# Designing a minibinder against a halobacterial nucleotidyltransferase

The target, a nucleotidyltransferase from Halobacteria: MALSASQEAVLNELVVNIPNSVSWCMFGSTDSVLRGLDDDPADIDVLTTESGAKRFRAVFSDEFVGTHEIGVSQIDEYRVHDEELEVLFSKREREHQEPLVDLGAVELEATADRGIPLLPLKPLVEAYRKIDKHDTADRLEDEFDLTDG

The starting binder, 93 residues long: SRREELEARIRRIRHQLISTAEDLRGLIKAREEVQGEMRALRASGSNSAAARERGASLQRQAASIQYHFTKNTRRYAALEVKLAEVQRELRAL

Predicted structure:
């Protein structure tokens, strides 16, 4: 299943406008489609750092809809090309809570033809399990045969 | 073929239902945690500025959880309707 034209336009905006110095990666069902899974995303999800989230707000200031806190996570919501873009980050008190993913400790991968940053599969599966999305984690493990490792 | 297309759509909708159900369960857990923290804050009896700010933060989190819960409940219902429609079309082939 391919992404829609509007979803592709959002991904292009991310690649073109977010500087390479900003740590971010895909998440959610859009990430799954980029890995070749048969999925149909309703929105576009991105993981980033707190400093990365500030950069997203500067780049997409006209598209900003709002922000929400859930547990240790904060979600900045944008409307870009009529698509929902959700930018997830930890607004951490250092030393008290761990982020969902430590983007400083992970070597991001990229799609071969577009340079869209992806988590390595094992950190991605771990992230889903941390938020109790075990069916999603199981699907990734099955599709990519990760249970042998 | 048309049959293969409809079968693929059913699989995609089922994945979306599963993922939305996971999100709803996570929101229920988050709501329980916020409610527990609100009870603990009230039980402390503190009226400090820090306690008031914590209470305001918890209320914002509860509102955010409710917003996402409503959004995902509507998404789940819409996906169920869409699934039934595609299944009906497949049976008619």
């Amino acid at each position: 299943m391919a992404l829609s034209a509007s979803q592709e336009a959002v991904l292009n905006e991310l690649v073109v406008n977010i500087p390479n110095s900003v740590s971010w990666c895909m998440f959610g069902s859009t990430d799954s489609v980029l890995r070749g899974l048969d999925d149909d995303p309703a929105d576009i999800d991105v993981l980033t750092t707190e400093s990365g989230a500030k950069r997203f707000r500067a780049v997409f200031s006209d598209e900003f809809v709002g922000t929400h806190e859930i547990g240790v996570s904060q979600i900045d919501e944008y409307r870009v090309h009529d698509e929902e873009l959700e930018v997830l980050f930890s607004k951490r008190e250092r030393e008290h809570q761990e982020p969902l993913v430590d983007l400083g400790a992970v070597e991001l991968e990229a799609t071969a033809d577009r340079g869209i940053p992806l988590l390595p599969l094992k950190p991605l599966v771990e992230a889903y399990r941390k938020i109790d999305k075990h069916d999603t984690a199981d699907r990734l493990e099955d599709e990519f045969d990760l249970t042998d490792g | 073929s048309r049959r293969e297309e409809l079968e693929a759509r059913i699989r995609r909708i089922r994945h979306q239902l599963i993922s939305t159900a996971e999100d709803l369960r996570g929101l229920i857990k988050a709501r329980e945690e916020v409610q527990g923290e609100m009870r603990a804050l009230r039980a402390s009896g503190s009226n400090s500025a820090a306690a008031r700010e914590r209470g305001a933060s918890l209320q914002r989190q509860a509102a955010s959880i409710q917003y996402h819960f409503t959004k995902n409940t509507r998404r789940y219902a819409a996906l169920e309707v869409k699934l039934a429609e595609v299944q009906r079309e497949l049976r008619a082939l």

Two binder helices meet the site. Helix 1 lies along the target's acidic loop at D38 to D40 and its stretch from D132 to R139. Helix 2 faces target strand residues H68 to I70, plus E84 and E86.

All structures and outcomes here are computed, not measured. Substitutions always refer to the binder, and each trial is compared with the running best, initially the starting design.

## 1. Q61E

Q61, in helix 2, packs against target E69. Suppose it becomes glutamate. What happens to binding?

Prediction: It likely improves a great deal, and Q61E is carried forward.

E61 packs on target I70, hydrogen-bonds to the backbone of G71 and forms a salt bridge with R94. Binder Y67 also gains a hydrogen bond to target E77. Glutamate keeps glutamine's reach while adding a charge, which may help it settle here.

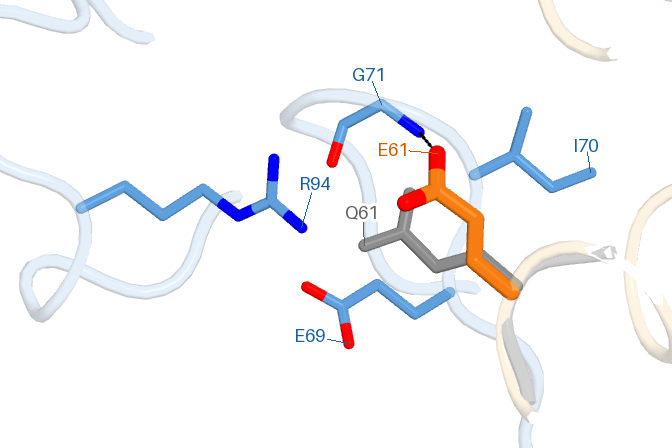
Q61E with target E69, I70, G71 and R94; close-ups show the old side chain in gray, the new in orange and the target in blue. Dashes in these pictures mark polar contacts in a single prediction; only those that persist from model to model count as bonds in the text.

## 2. A30F

A30, in helix 1, only grazes target I70. Claim: the A30F variant and the running best bind about equally. True or false?

Prediction: True, so A30 stays.

The ring packs against target I70 and G71, but this extra contact brings no evident benefit.

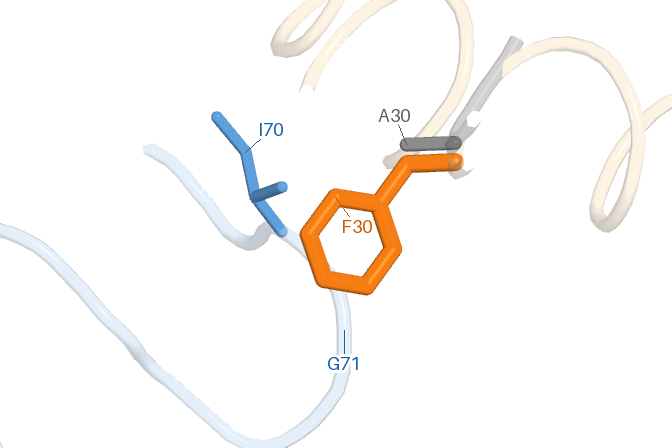
A30F with target I70 and G71.

## 3. D23S, I65V and R75Q

D23, in helix 1, forms a salt bridge with target K133. In helix 2, I65 packs on target I70, and R75 brushes A42 and D43. Do D23S, I65V and R75Q together leave binding intact?

Prediction: No, they impair it severely and are dropped.

S23 holds target K133 with just a hydrogen bond, V65 still meets I70, and Q75 has no lasting partner. Binder E22 loses some contact with target D135 and T136, while H15 picks up D135. The lost charge pair may matter, but no substitution is isolated.

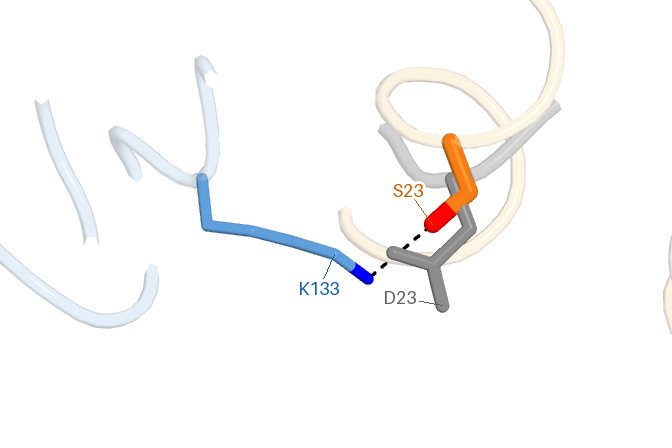
D23S with target K133.

## 4. Q16A

Q16, in helix 1, rests against target D40. If Q16A is made, is the result a stronger or weaker binder?

Prediction: Stronger, and Q16A joins the running best.

Alanine hardly reaches target D39 and D40. Binder R11 takes over from R12 in a salt bridge with target D38, and binder R75 now engages A42 and the D40 backbone. A smaller side chain may let this loop sit more comfortably.

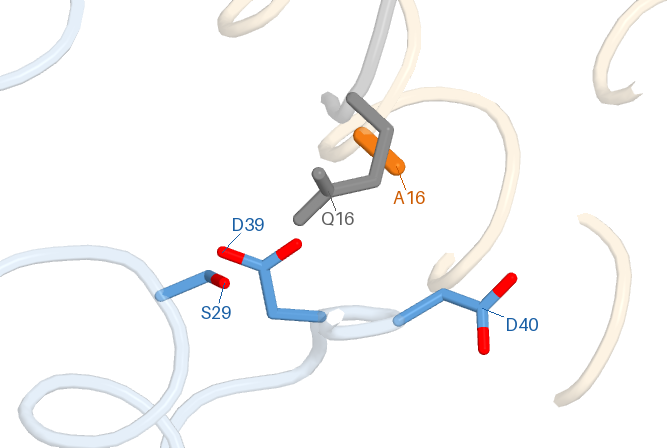
Q16A with target S29, D39 and D40.

## 5. A30F with A16 in place

A30 still makes only glancing contact with target I70. Suppose A30F is introduced into the updated binder. What happens?

Prediction: Binding probably changes little, and alanine remains.

F30 again packs on target I70 and G71, suggesting room for bulk but no need for it.

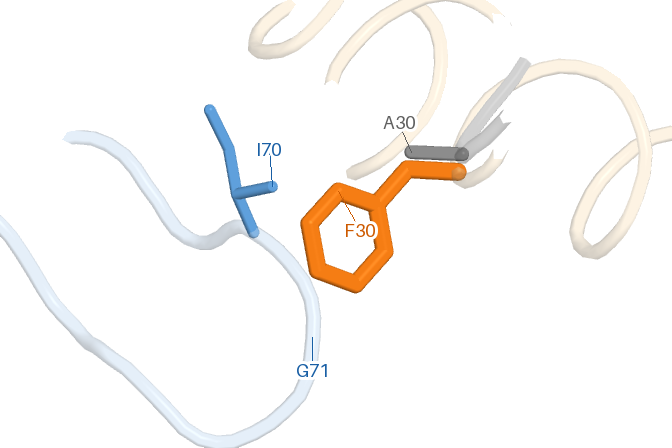
A30F with target I70 and G71.

## 6. K29H

K29, in helix 1, forms a salt bridge with target D132. Claim: K29H binds about as well as the running best. True or false?

Prediction: True, and the running best is unchanged.

The shorter, mostly neutral histidine scarcely reaches target D132, so this bridge appears dispensable.

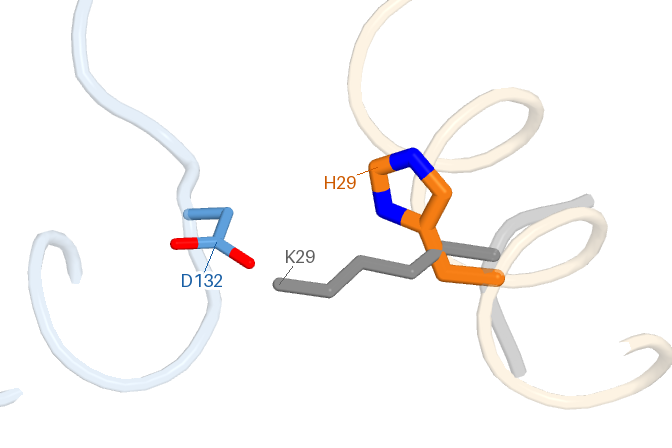
K29H with target D132.

## 7. G26Y, H68F and K82R

G26, in helix 1, has no stable target contact. In helix 2, binder H68 packs on the target's H68 and I70, and K82 pairs with target D40. Do G26Y, H68F and K82R leave binding intact?

Prediction: Yes, and they improve it. All three are carried forward.

Y26 packs on target I131 and D132, F68 adds target I75 to its neighbors, and R82 keeps the salt bridge. Binder S19 and E22 gain interactions with target K133. Covering isoleucines with aromatic rings plausibly helps, though the credit belongs to the set.

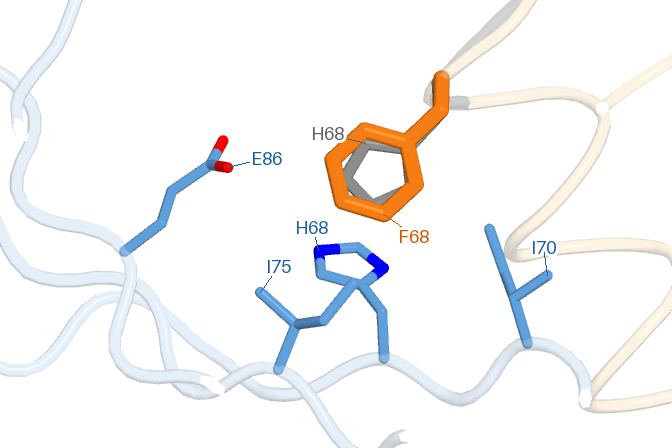
H68F with target H68, I70, I75 and E86.

## 8. H15Y, Y67H and N72F

H15, in helix 1, packs on target D38 and R139 and hydrogen-bonds to the latter. In helix 2, Y67 packs on target H68 and hydrogen-bonds to E77, while N72 has no steady partner. Do H15Y, Y67H and N72F make a stronger or weaker binder?

Prediction: Neither; it is comparable to before, and none is kept.

Y15 retains the packing without the hydrogen bond, H67 preserves both target partners, and F72 finds none. Swapping one ring for another may conserve enough of the fit.

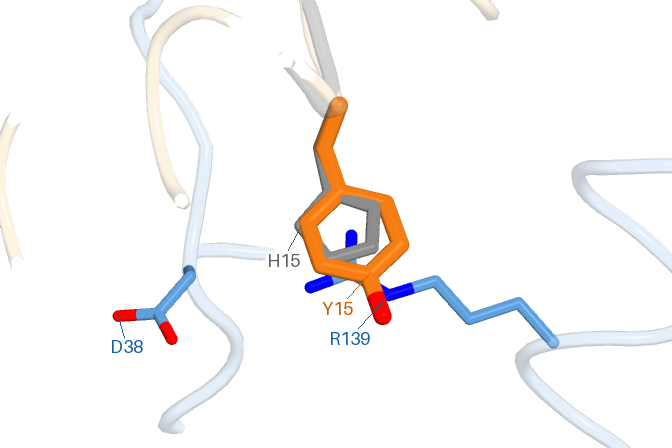
H15Y with target D38 and R139.

## 9. E37Q

E37, in helix 1, makes no sustained target contact. Suppose it becomes glutamine. What happens to binding?

Prediction: Probably very little, so E37 stays.

Q37 is equally unengaged, which likely explains why the charge makes no difference.

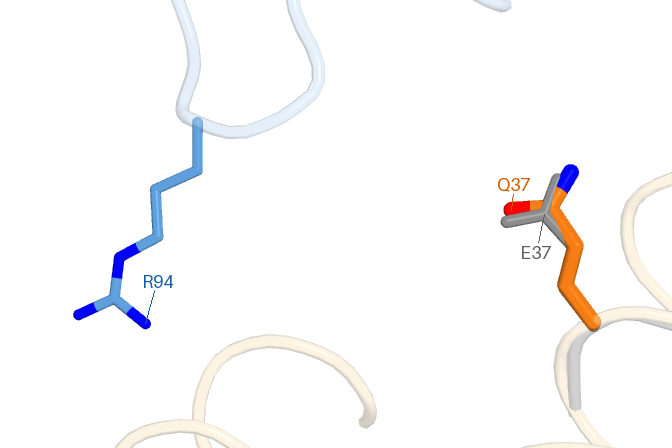
E37Q with target R94.

## 10. L27E

L27, in helix 1, lightly touches target I70. Claim: L27E and the running best bind about equally. True or false?

Prediction: True, and leucine is retained.

E27 packs on target I70, as binder Y26 and A30 now do. Glutamate's carbon stem may make the contact while its charge stays exposed to water.

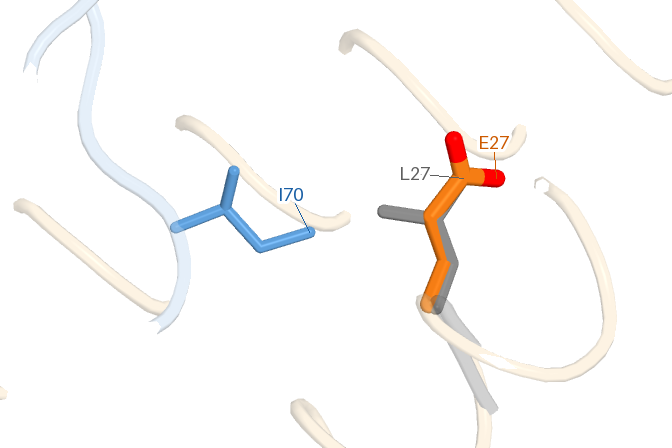
L27E with target I70.

## 11. I65K

I65, in helix 2, packs against target I70. Does I65K leave binding intact?

Prediction: No, it impairs binding and is set aside.

K65 only skims target E69, I70 and G71. Binder E61 loses its packing on target I70, and binder Y26 loses its packing on target D132. A flexible, charged chain seems a poor replacement for isoleucine's snug hydrophobic fit.

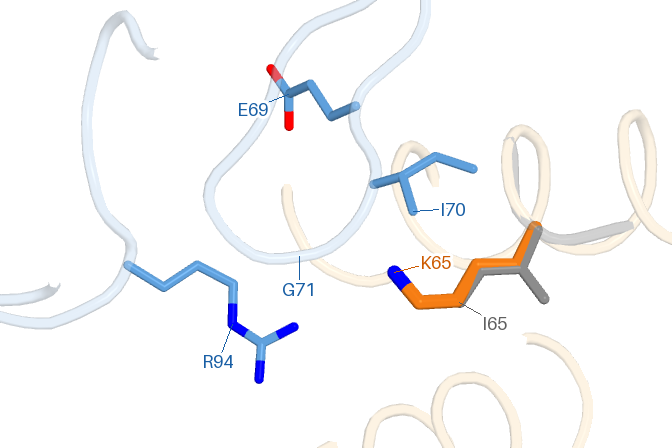
I65K with target E69, I70, G71 and R94.

## 12. R11K, D23K and I65L

R11 and D23, in helix 1, form salt bridges with target D38 and K133 respectively, and I65 packs on target I70. With R11K, D23K and I65L, is the binder stronger or weaker?

Prediction: Weaker, so the running best stands.

K11 and L65 keep their packing, but both bridges vanish. Binder S19 and E22 also lose interactions with target K133. Repulsion between that lysine and binder K23 is a plausible contributor, although the three effects cannot be separated.

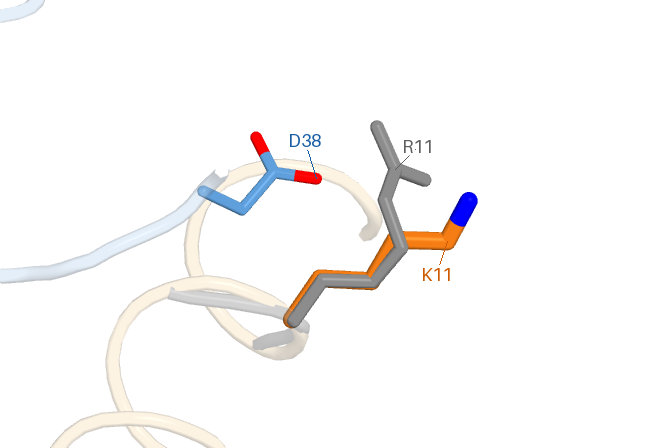
R11K with target D38.

## 13. A16Q, E61D and Y67H

A16 sits lightly against target D39 and D40. E61 contacts target I70 and the G71 backbone, and Y67 contacts target H68 and E77. Suppose A16Q, E61D and Y67H are introduced. What happens to binding?

Prediction: It probably weakens, and the set is discarded.

Q16 presses on target D40 again, and binder R11 gives up its bridge with target D38 to binder R12. The shorter D61 pairs with target R94, but loses I70 and G71 and lies near the like charge of E69. H67 keeps its partners. Trials 1, 4 and 8 make positions 16 and 61 the likelier causes.

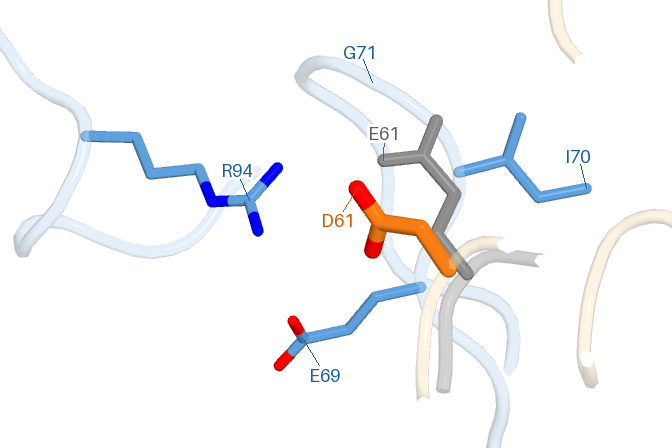
E61D with target E69, I70, G71 and R94.

## 14. L79K

L79, in helix 2, just brushes target D40. Claim: L79K binds about as well as the running best. True or false?

Prediction: True, and it is not adopted.

K79 forms a salt bridge and a backbone hydrogen bond with target D40. Binder R75 trades its own bond to that backbone for bridges with target D43 and E84. The added contacts do not explain the flat result.

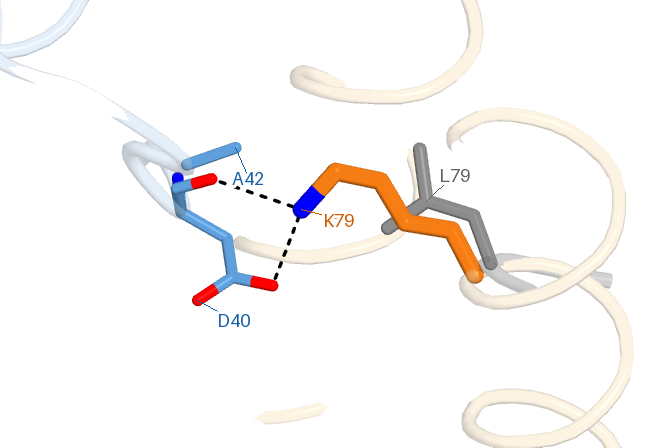
L79K with target D40 and A42.

## 15. R12E, S19D and S64Y

In helix 1, R12 packs on target M1, D38 and D39, and S19 hydrogen-bonds to target K133. S64, in helix 2, packs on target H68 and E69 and bonds to the E69 backbone. Do R12E, S19D and S64Y leave binding intact?

Prediction: No, they weaken it sharply and are dropped.

E12 lies near target D38. D19 lies near target D39 and bonds to T136 instead of K133. Y64 keeps the packing but loses the hydrogen bond, and binder E22 loses its bridge to target K133. Crowding acids against an acidic loop probably hurts, though the tyrosine could contribute too.

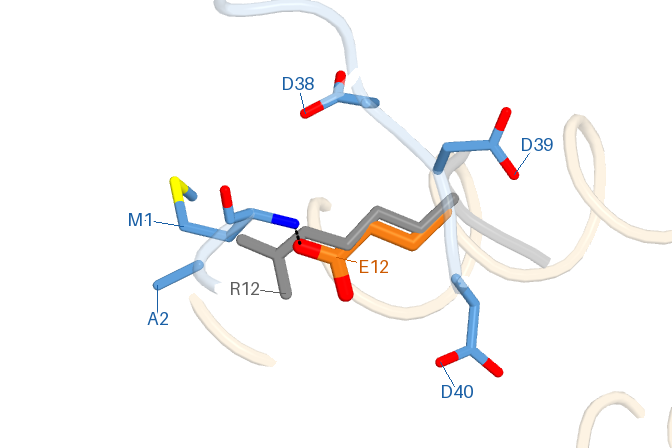
R12E with target M1, A2, D38, D39 and D40.

## 16. R82H

R82, in helix 2, forms a salt bridge with target D40. Does R82H give a stronger or weaker binder?

Prediction: Neither, and R82 remains.

H82 makes no lasting target contact, so this bridge also looks optional. That hints that the two aromatics matter more than K82R in trial 7.

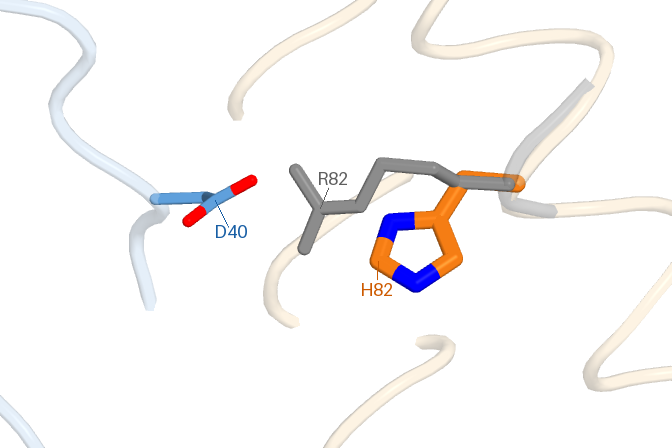
R82H with target D40.

## What this target wants

The overall best is the design from trial 7, carrying Q16A, G26Y, Q61E, H68F and K82R. It is predicted to bind far better than the start, with a confidently modelled interface.

Its sequence: SRREELEARIRRIRHALISTAEDLRYLIKAREEVQGEMRALRASGSNSAAARERGASLQREAASIQYFFTKNTRRYAALEVRLAEVQRELRAL

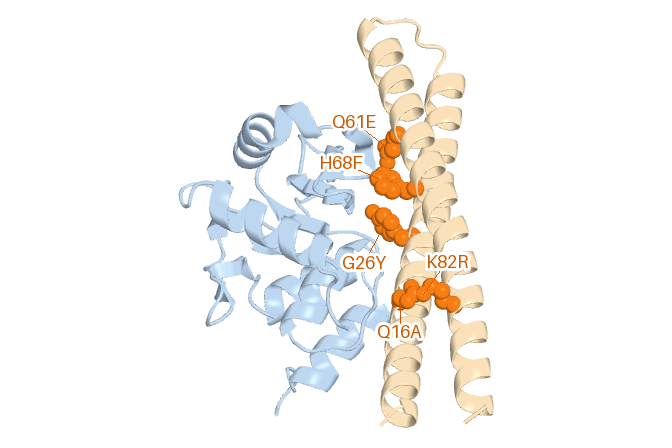
The final complex, with the target in pale blue, the binder in pale orange and side chains that differ from the start as orange spheres.

On helix 2, the predictions favor glutamate at 61, reaching the target's G71 backbone, and isoleucine at 65 against target I70. They also favor phenylalanine at 68 and, on helix 1, tyrosine at 26, though these are only tested together. Binder K71 pairs with target E77, E84 and E86, but is never varied.

On helix 1, the favored design has a small alanine at 16, arginines at 11 and 12 beside the target's acidic loop, and S19, E22 and D23 around target K133. Every variant that replaces D23 is predicted to be weaker, always alongside other substitutions.

The predictions argue against lysine at 65 and, less directly, against acids near target D38 and D39 or a positive charge facing target K133. Binder positions 27, 29, 30, 37, 79 and 82 tolerate the substitutions tried, and extra contacts there bring no predicted gain.